The target is a hydrophobin from the fungus Pyricularia, possibly just one domain of the protein. The site is a patch of strands and loops where hydrophobic side chains mix with polar and charged ones. The binder is a 117-residue nanobody.

Target sequence: MRSFYFALLLAPTAVLSVEININPGTGELCCDQGTPDSSESCKGLGLNSYCCSQARNDNRGGCDPPRIEIFNVGRTVTSFVQGGTCKRTDSQKNVYNAFIGCAK

Starting nanobody: QVQLQESGGGLVQAGGSLRLSCKASGITLSTYDVTWYRQAPGKERELVALIQPSGSTLTVDSVKGRFTISRDNVQNTVYLEMNNLKPEDTAVYYCNAFNFTTGLDYWGQGTQVTVSS

In silico complex, binder last:
């Protein structure tokens, strides 16, 4: 009696994703539809909190999906949450560690 | 100081090929989203192709299969290979480099592509 051991072949995982850290900022920026903010910093200013990128919502490119997949809403960001971050992943598996912007 | 310099434009007959180059100084293009745009007279600027820092690419449907974007990190240059050119590809082609980390973007001055019938 001899047992056959089938070795489980572990396929190597390809690391194809890029992780991108986004510095906070203000202006006409490309943001998402909203994000929680436990600090309530935006609420204290009478504003809402959004996950934002540094991409500008201007006449050269805007927030359109071919350019900006996951921050596709233009917002007037007047402040940001100090130390506040939000994570978003695009369809190419790039990870964006973005900032929490305050806007109407 | 940052500069993007496009080159490789010119006059070509329909069905011909061109390769555009966007060479950067003062920045490392591999950390930027690099996009080729084009603008024909009297028309809005339109995105043509994009390469991300990961090496992932996007090409719009009107040029898919004909145009290819690529990057050479040693030369700090992004290319647009344009094949089977058509008169409707006639435009000024612009290179844009955008960094999601900093929010800075840079534009080249453009290179003219003219495709004669």
């Amino acid at each position: 009696m001899r047992s056959f051991y089938f070795a489980l072949l572990l396929a190597p995982t390809a690391v194809l994703s890029v992780e991108i850290n986004i510095n906070p900022g203000t202006g006409e920026l490309c943001c998402d539809q909203g994000t929680p903010d436990s600090s309530e910093s935006c609420k204290g200013l009478g504003l809402n909190s959004y996950c934002c990128s540094q991409a500008r919502n201007d006449n050269r490119g805007g927030c359109d999906p071919p350019r900006i997949e996951i921050f596709n809403v233009g917002r007037t960001v007047t402040s940001f949450v100090q130390g506040g971050t939000c994570k978003r992943t695009d369809s190419q598996k790039n990870v964006y560690n973005a900032f929490i912007g305050c806007a109407k | 100081q940052v500069q993007l310099q496009e080159s490789g434009g010119g006059l070509v007959q329909a069905g011909g090929s061109l390769r555009l180059s966007c060479k950067a100084s003062g920045i490392t293009l591999s950390t930027y989203d690099v996009t080729w745009y084009r603008q024909a007279p009297g028309k809005e600027r339109e995105l043509v192709a994009l390469i991300q820092p990961s090496g992932s690419t996007l090409t719009v449907d009107s040029v898919k299969g004909r145009f290819t974007i690529s990057r050479d990190n040693v030369q700090n240059t992004v290319y647009l290979e344009m094949n089977n050119l058509k008169p409707e590809d006639t435009a000024v082609y612009y290179c844009n480099a955008f960094n999601f980390t900093t929010g800075l973007d840079y534009w080249g001055q453009g290179t003219q592509v003219t495709v004669s019938s």

All structures and binding outcomes here are computed, with none measured in an experiment. Numbering is sequential along each chain and follows no antibody scheme. Mutations are always in the binder, and each mutant is built on and compared with the best design so far, initially the starting nanobody.

Problem. The binder's Leu58, in CDR2, grazes the target's Pro66, while Phe100, in CDR3, rests against the target's Ser53, Ile68 and Tyr96. Going by the prediction, can I order Leu58Thr+Phe100Tyr without worrying about losing binding?

Solution. Yes, predicted binding holds about steady. Thr58 settles against Pro66, Tyr100 trades Ser53 for the target's Ile20, and the binder's Ser54 gains a hydrogen bond to the target's Asn94. Gains and losses may cancel, and neither mutation is kept.

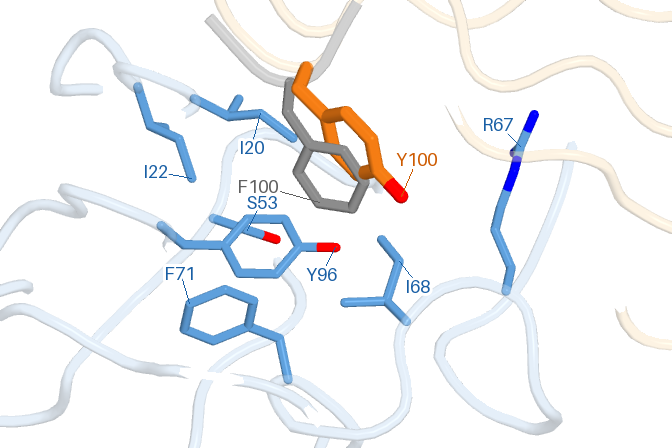
Phe100Tyr near the target's Ile20, Ser53, Ile68 and Tyr96, with the old side chain gray, the new one orange and target residues blue. Here and below, any dashes link polar atoms that lie close in one sampled model; the text counts only contacts that most of the models share.

Problem. Ser54 in CDR2 lies against the target's Val18, and Phe98 in CDR3 against its Gln54 and Ala55. Could Ser54Pro+Phe98Leu weaken the modelled interaction?

Solution. Yes, it likely does, and the mutant cannot be placed reliably on the target. Proline restricts the backbone and leucine lacks a flat ring, so either could be responsible.

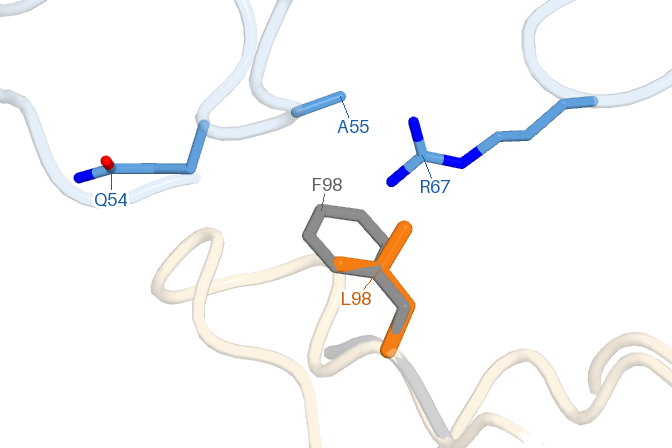
Phe98Leu, laid onto the earlier design's pose, beside the target's Gln54, Ala55 and Arg67.

Problem. Ser56 in CDR2 contacts the target's Gln92, and Thr102 in CDR3 brushes its Asn23 and Gln54. Is the Ser56Asn+Thr102Ser mutant predicted to hold on more tightly?

Solution. Seemingly not; its predicted grip loosens and its placement becomes uncertain. Both mutations preserve polarity, which suggests that size or shape matters at one or both positions.

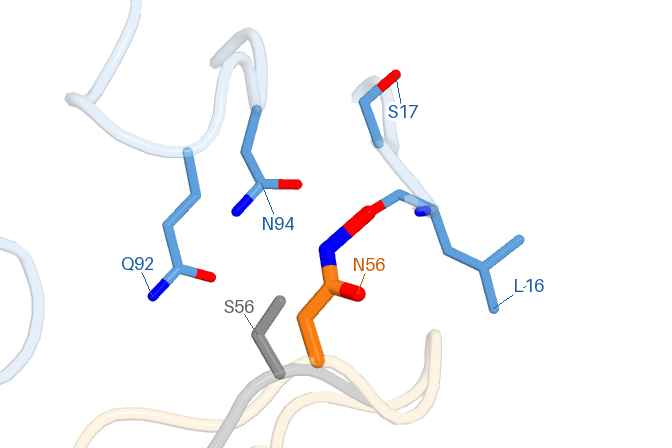
Ser56Asn with the target's Leu16, Gln92 and Asn94.

Problem. Gln52 in CDR2 hydrogen-bonds to the target's Asn94, and Gly103 in CDR3 just reaches its Gln54. Would Gln52Gly+Gly103Tyr tighten or loosen the computed grip?

Solution. Loosen it, with no dependable binding geometry. Glycine cannot make the side-chain hydrogen bond, and tyrosine adds bulk where the loop may need flexibility. The two effects cannot be separated.

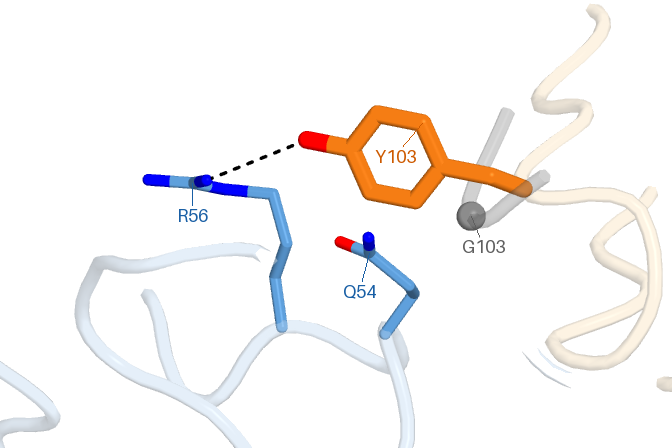
Gly103Tyr near the target's Gln54 and Arg56.

Problem. The ring of Phe98 covers the target's Gln54 and Ala55. For Phe98Asn, indicate the direction of any change in predicted binding.

Solution. Downward: predicted binding deteriorates, and no clear docking position emerges. A small polar amide probably cannot replace the broad nonpolar face of phenylalanine.

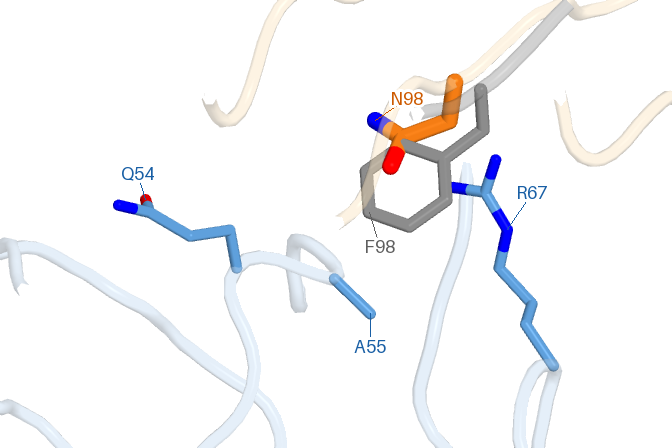
Phe98Asn beside the target's Gln54, Ala55 and Arg67.

Problem. Leu58 makes only glancing contact with the target's Pro66. Does Leu58Val leave the predicted affinity intact?

Solution. Predicted affinity actually increases, and this mutant becomes the best design so far. Val58 touches Pro66 just as lightly, so the contacts do not explain the gain. Valine's preference for strand conformations may help.

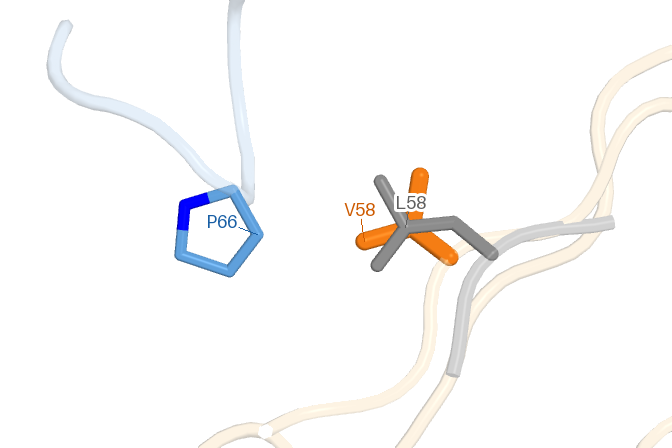
Leu58Val next to the target's Pro66.

Problem. With Val58 in place, Phe100 sits among the target's Ser53, Ile68 and Tyr96. Can I order Phe100Tyr alone and expect not to lose binding?

Solution. No, predicted binding drops sharply, and the complex has no trustworthy arrangement. A hydroxyl may be awkward in this largely hydrophobic pocket. Yet tyrosine was tolerated alongside Thr58, so any penalty seems to depend on context.

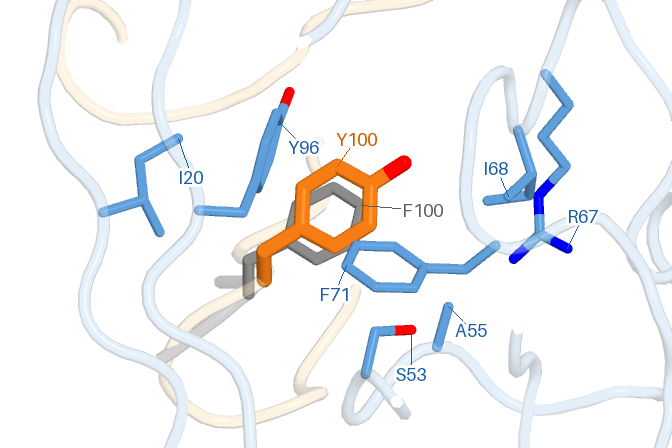
Phe100Tyr among the target's Ile20, Ser53, Ile68, Phe71 and Tyr96.

Problem. Thr102 skims the target's Asn23 and Gln54. Could Thr102Gln weaken the modelled interaction?

Solution. Yes, it likely weakens it. Gln102 keeps the same faint contacts, which leaves the decline unexplained. Threonine may matter more for the shape of CDR3 than for touching the target.

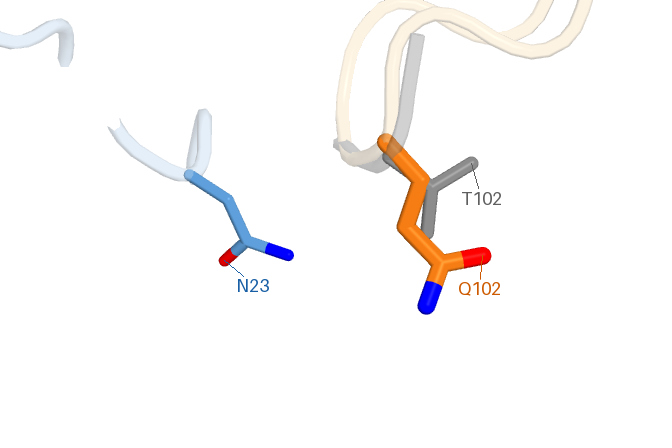
Thr102Gln near the target's Asn23.

Problem. Leu50 in CDR2 lightly touches the target's Pro66 and Arg67, as Gly103 does the target's Gln54. Is the Leu50Ile+Gly103Gln mutant predicted to hold on more tightly?

Solution. Seemingly not; its predicted grip is far looser, and where it sits is unclear. Both mutants that replace Gly103 fare worse, consistent with a loop that needs glycine, but each carries a second mutation that could be the cause.

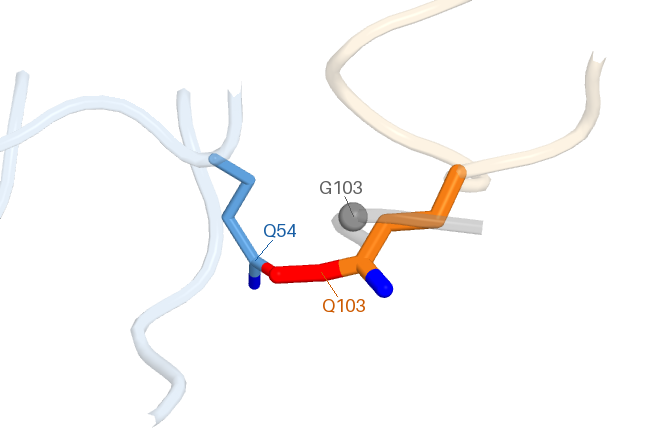
Gly103Gln beside the target's Gln54.

Problem. Phe100 presses on the target's Ser53, Ile68 and Tyr96. Would Phe100Ile tighten or loosen the computed grip?

Solution. Loosen it, leaving the orientation in doubt. Hydrophobicity alone seems insufficient, perhaps because a short branched side chain fills this pocket less well than a ring.

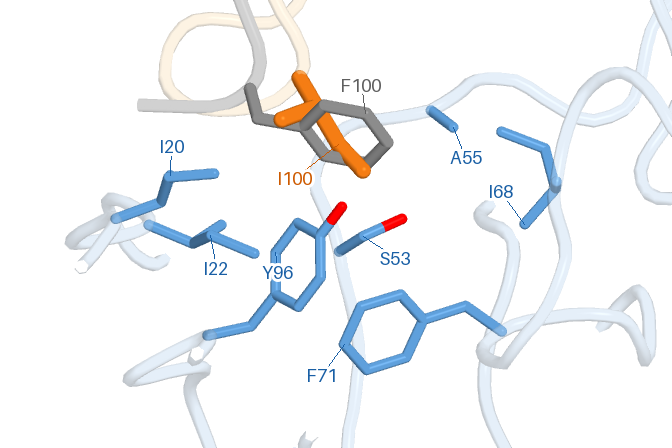
Phe100Ile among the target's Ile20, Ile68, Phe71 and Tyr96.

Problem. Leu50 lies at the fringe of the target's Pro66 and Arg67, and Ser54 rests on its Val18. For Leu50Thr+Ser54Glu, indicate the direction of any change in predicted binding.

Solution. Steeply downward, with no convincing predicted complex. Glutamate would bring a charge next to nonpolar Val18, while threonine removes hydrophobic bulk at position 50. Either could hurt.

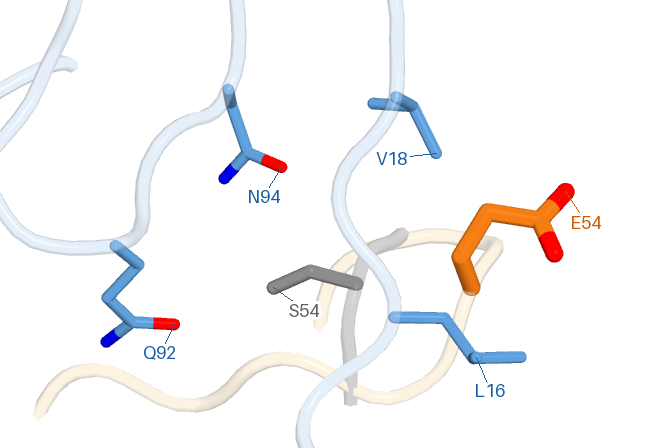
Ser54Glu near the target's Leu16, Val18 and Asn94.

Problem. Thr102 has only marginal contact with the target's Asn23 and Gln54. Does Thr102Val leave the predicted affinity intact?

Solution. No, predicted affinity drops, and the binding mode is unresolved. Valine mimics threonine's shape without its hydroxyl. Given the glutamine and serine mutants too, the loop may need both branching and hydroxyl, although serine was never tried alone.

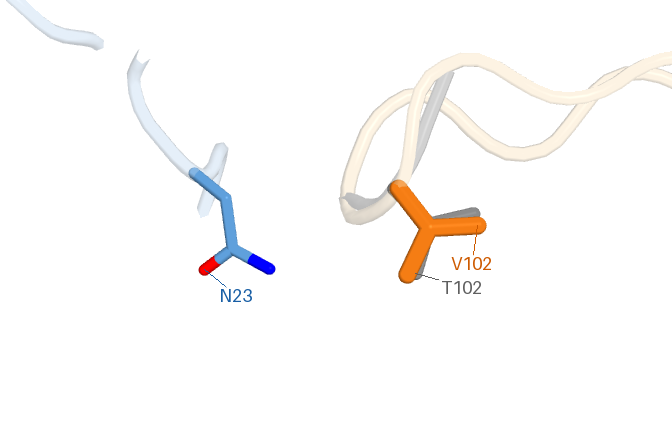
Thr102Val beside the target's Asn23.

Problem. Phe98 leans on the target's Gln54 and Ala55, and Phe100 on its Ser53, Ile68 and Tyr96. Can I order Phe98Tyr+Phe100Pro and expect not to lose binding?

Solution. No, predicted binding falls a long way, and the nanobody finds no credible position. Proline removes the pocket's ring and constrains CDR3, making it a plausible cause, though Tyr98 may contribute.

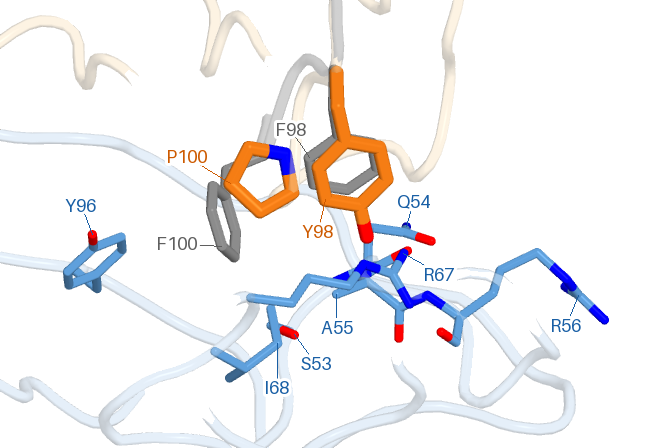
Phe98Tyr+Phe100Pro, laid onto the earlier design's pose, with the target's Gln54, Ala55, Ile68 and Tyr96.

Problem. Gln52 forms a hydrogen bond with the target's Asn94, and Phe100 meets its Ser53, Ile68 and Tyr96. Could Gln52Tyr+Phe100Trp weaken the modelled interaction?

Solution. Unlikely; it is predicted to strengthen it, and both mutations join Val58 in the best design so far. Tyr52 exchanges the hydrogen bond for packing against the target's Gln92 and Asn94. Trp100 keeps the old contacts and adds the target's Ile20, Ala55 and Phe71. Meanwhile Phe98 loses the target's Gln54, and the binder's Thr101 loses a backbone hydrogen bond to the target's Asn23. A fuller pocket plausibly outweighs these losses, but neither mutation is tested alone.

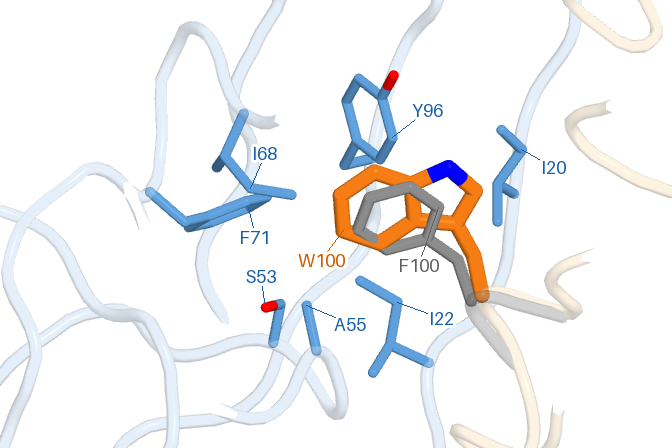
Phe100Trp among the target's Ile20, Ala55, Ile68, Phe71 and Tyr96.

Problem. Ser54 now both touches the target's Val18 and hydrogen-bonds to its Asn94, while Val58 grazes its Pro66 and Gln92. Is the Ser54Tyr+Val58Trp mutant predicted to hold on more tightly?

Solution. Seemingly not; its predicted grip loosens. Tyr54 retains both interactions and also lies against Asn94, and Trp58 rests on Pro66, but Trp100 loses the target's Ala55. The added bulk may shift the binder, though the contacts give no clear explanation.

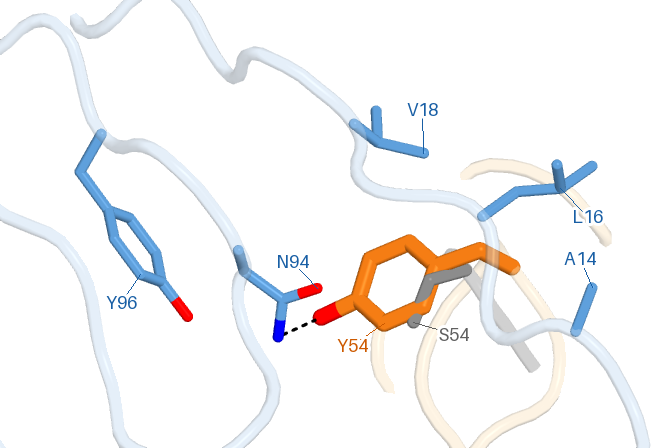
Ser54Tyr with the target's Leu16, Val18, Asn94 and Tyr96.

Problem. Tyr52 lies against the target's Gln92 and Asn94, and Asp105 in CDR3 forms a salt bridge with its Arg60. Would Tyr52Lys+Asp105Val tighten or loosen the computed grip?

Solution. Tighten it, in the prediction, and both mutations are kept. Lys52 only brushes the target's Asp90, Gln92, Asn94 and Tyr96, Val105 has no lasting target contact, and Trp100 loses Ala55. However, the binder's Thr57 gains a backbone hydrogen bond to Gln92, Phe98 regains Gln54, and Thr101 recovers its bond to Asn23. The gain may come from this resettling, or from a positive charge near Asp90.

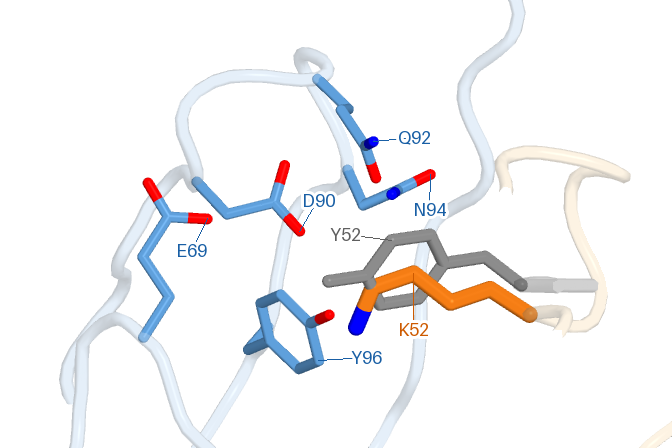
Tyr52Lys near the target's Asp90, Gln92, Asn94 and Tyr96.

The best design overall is Gln52Lys+Leu58Val+Phe100Trp+Asp105Val. It is predicted to bind far better than the starting nanobody, with moderate confidence in its interface.

Final nanobody: QVQLQESGGGLVQAGGSLRLSCKASGITLSTYDVTWYRQAPGKERELVALIKPSGSTVTVDSVKGRFTISRDNVQNTVYLEMNNLKPEDTAVYYCNAFNWTTGLVYWGQGTQVTVSS

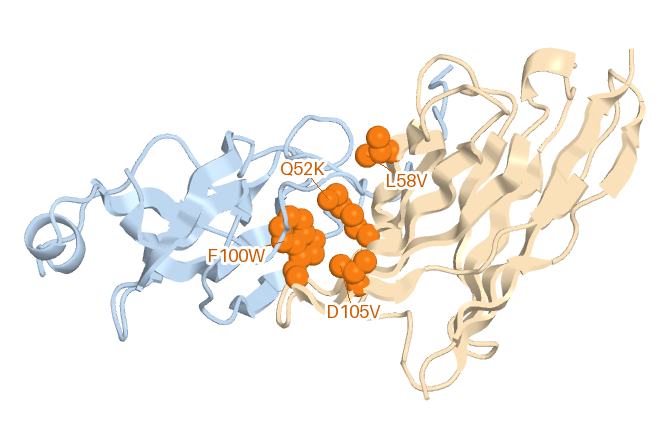
The whole final complex, with the target pale blue, the binder pale orange and side chains that differ from the start as orange spheres.

The predictions favor a large aromatic at binder position 100, with tryptophan filling the target's pocket of Ile20, Ser53, Ile68, Phe71 and Tyr96. Phe98 covers the target's Gln54 and Ala55, while Thr101 hydrogen-bonds to the backbone at its Asn21 and Asn23. Thr102 and Gly103 seem best left alone despite their slight contacts.

In CDR2, they favor compact side chains: Ser54 at the target's Val18 and Asn94, Ser56 and the Thr57 backbone at its Gln92, and Val58 at its Pro66, which framework Leu47 also contacts. Lysine is accommodated at position 52, and the salt bridge to the target's Arg60 appears dispensable in that company.

They argue against asparagine at 98, isoleucine at 100, tyrosine at 100 alongside Val58, and glutamine or valine at 102. Replacing Leu50 or Ser54, or putting tryptophan at 58, also looks unfavorable, though that evidence comes only from paired mutations.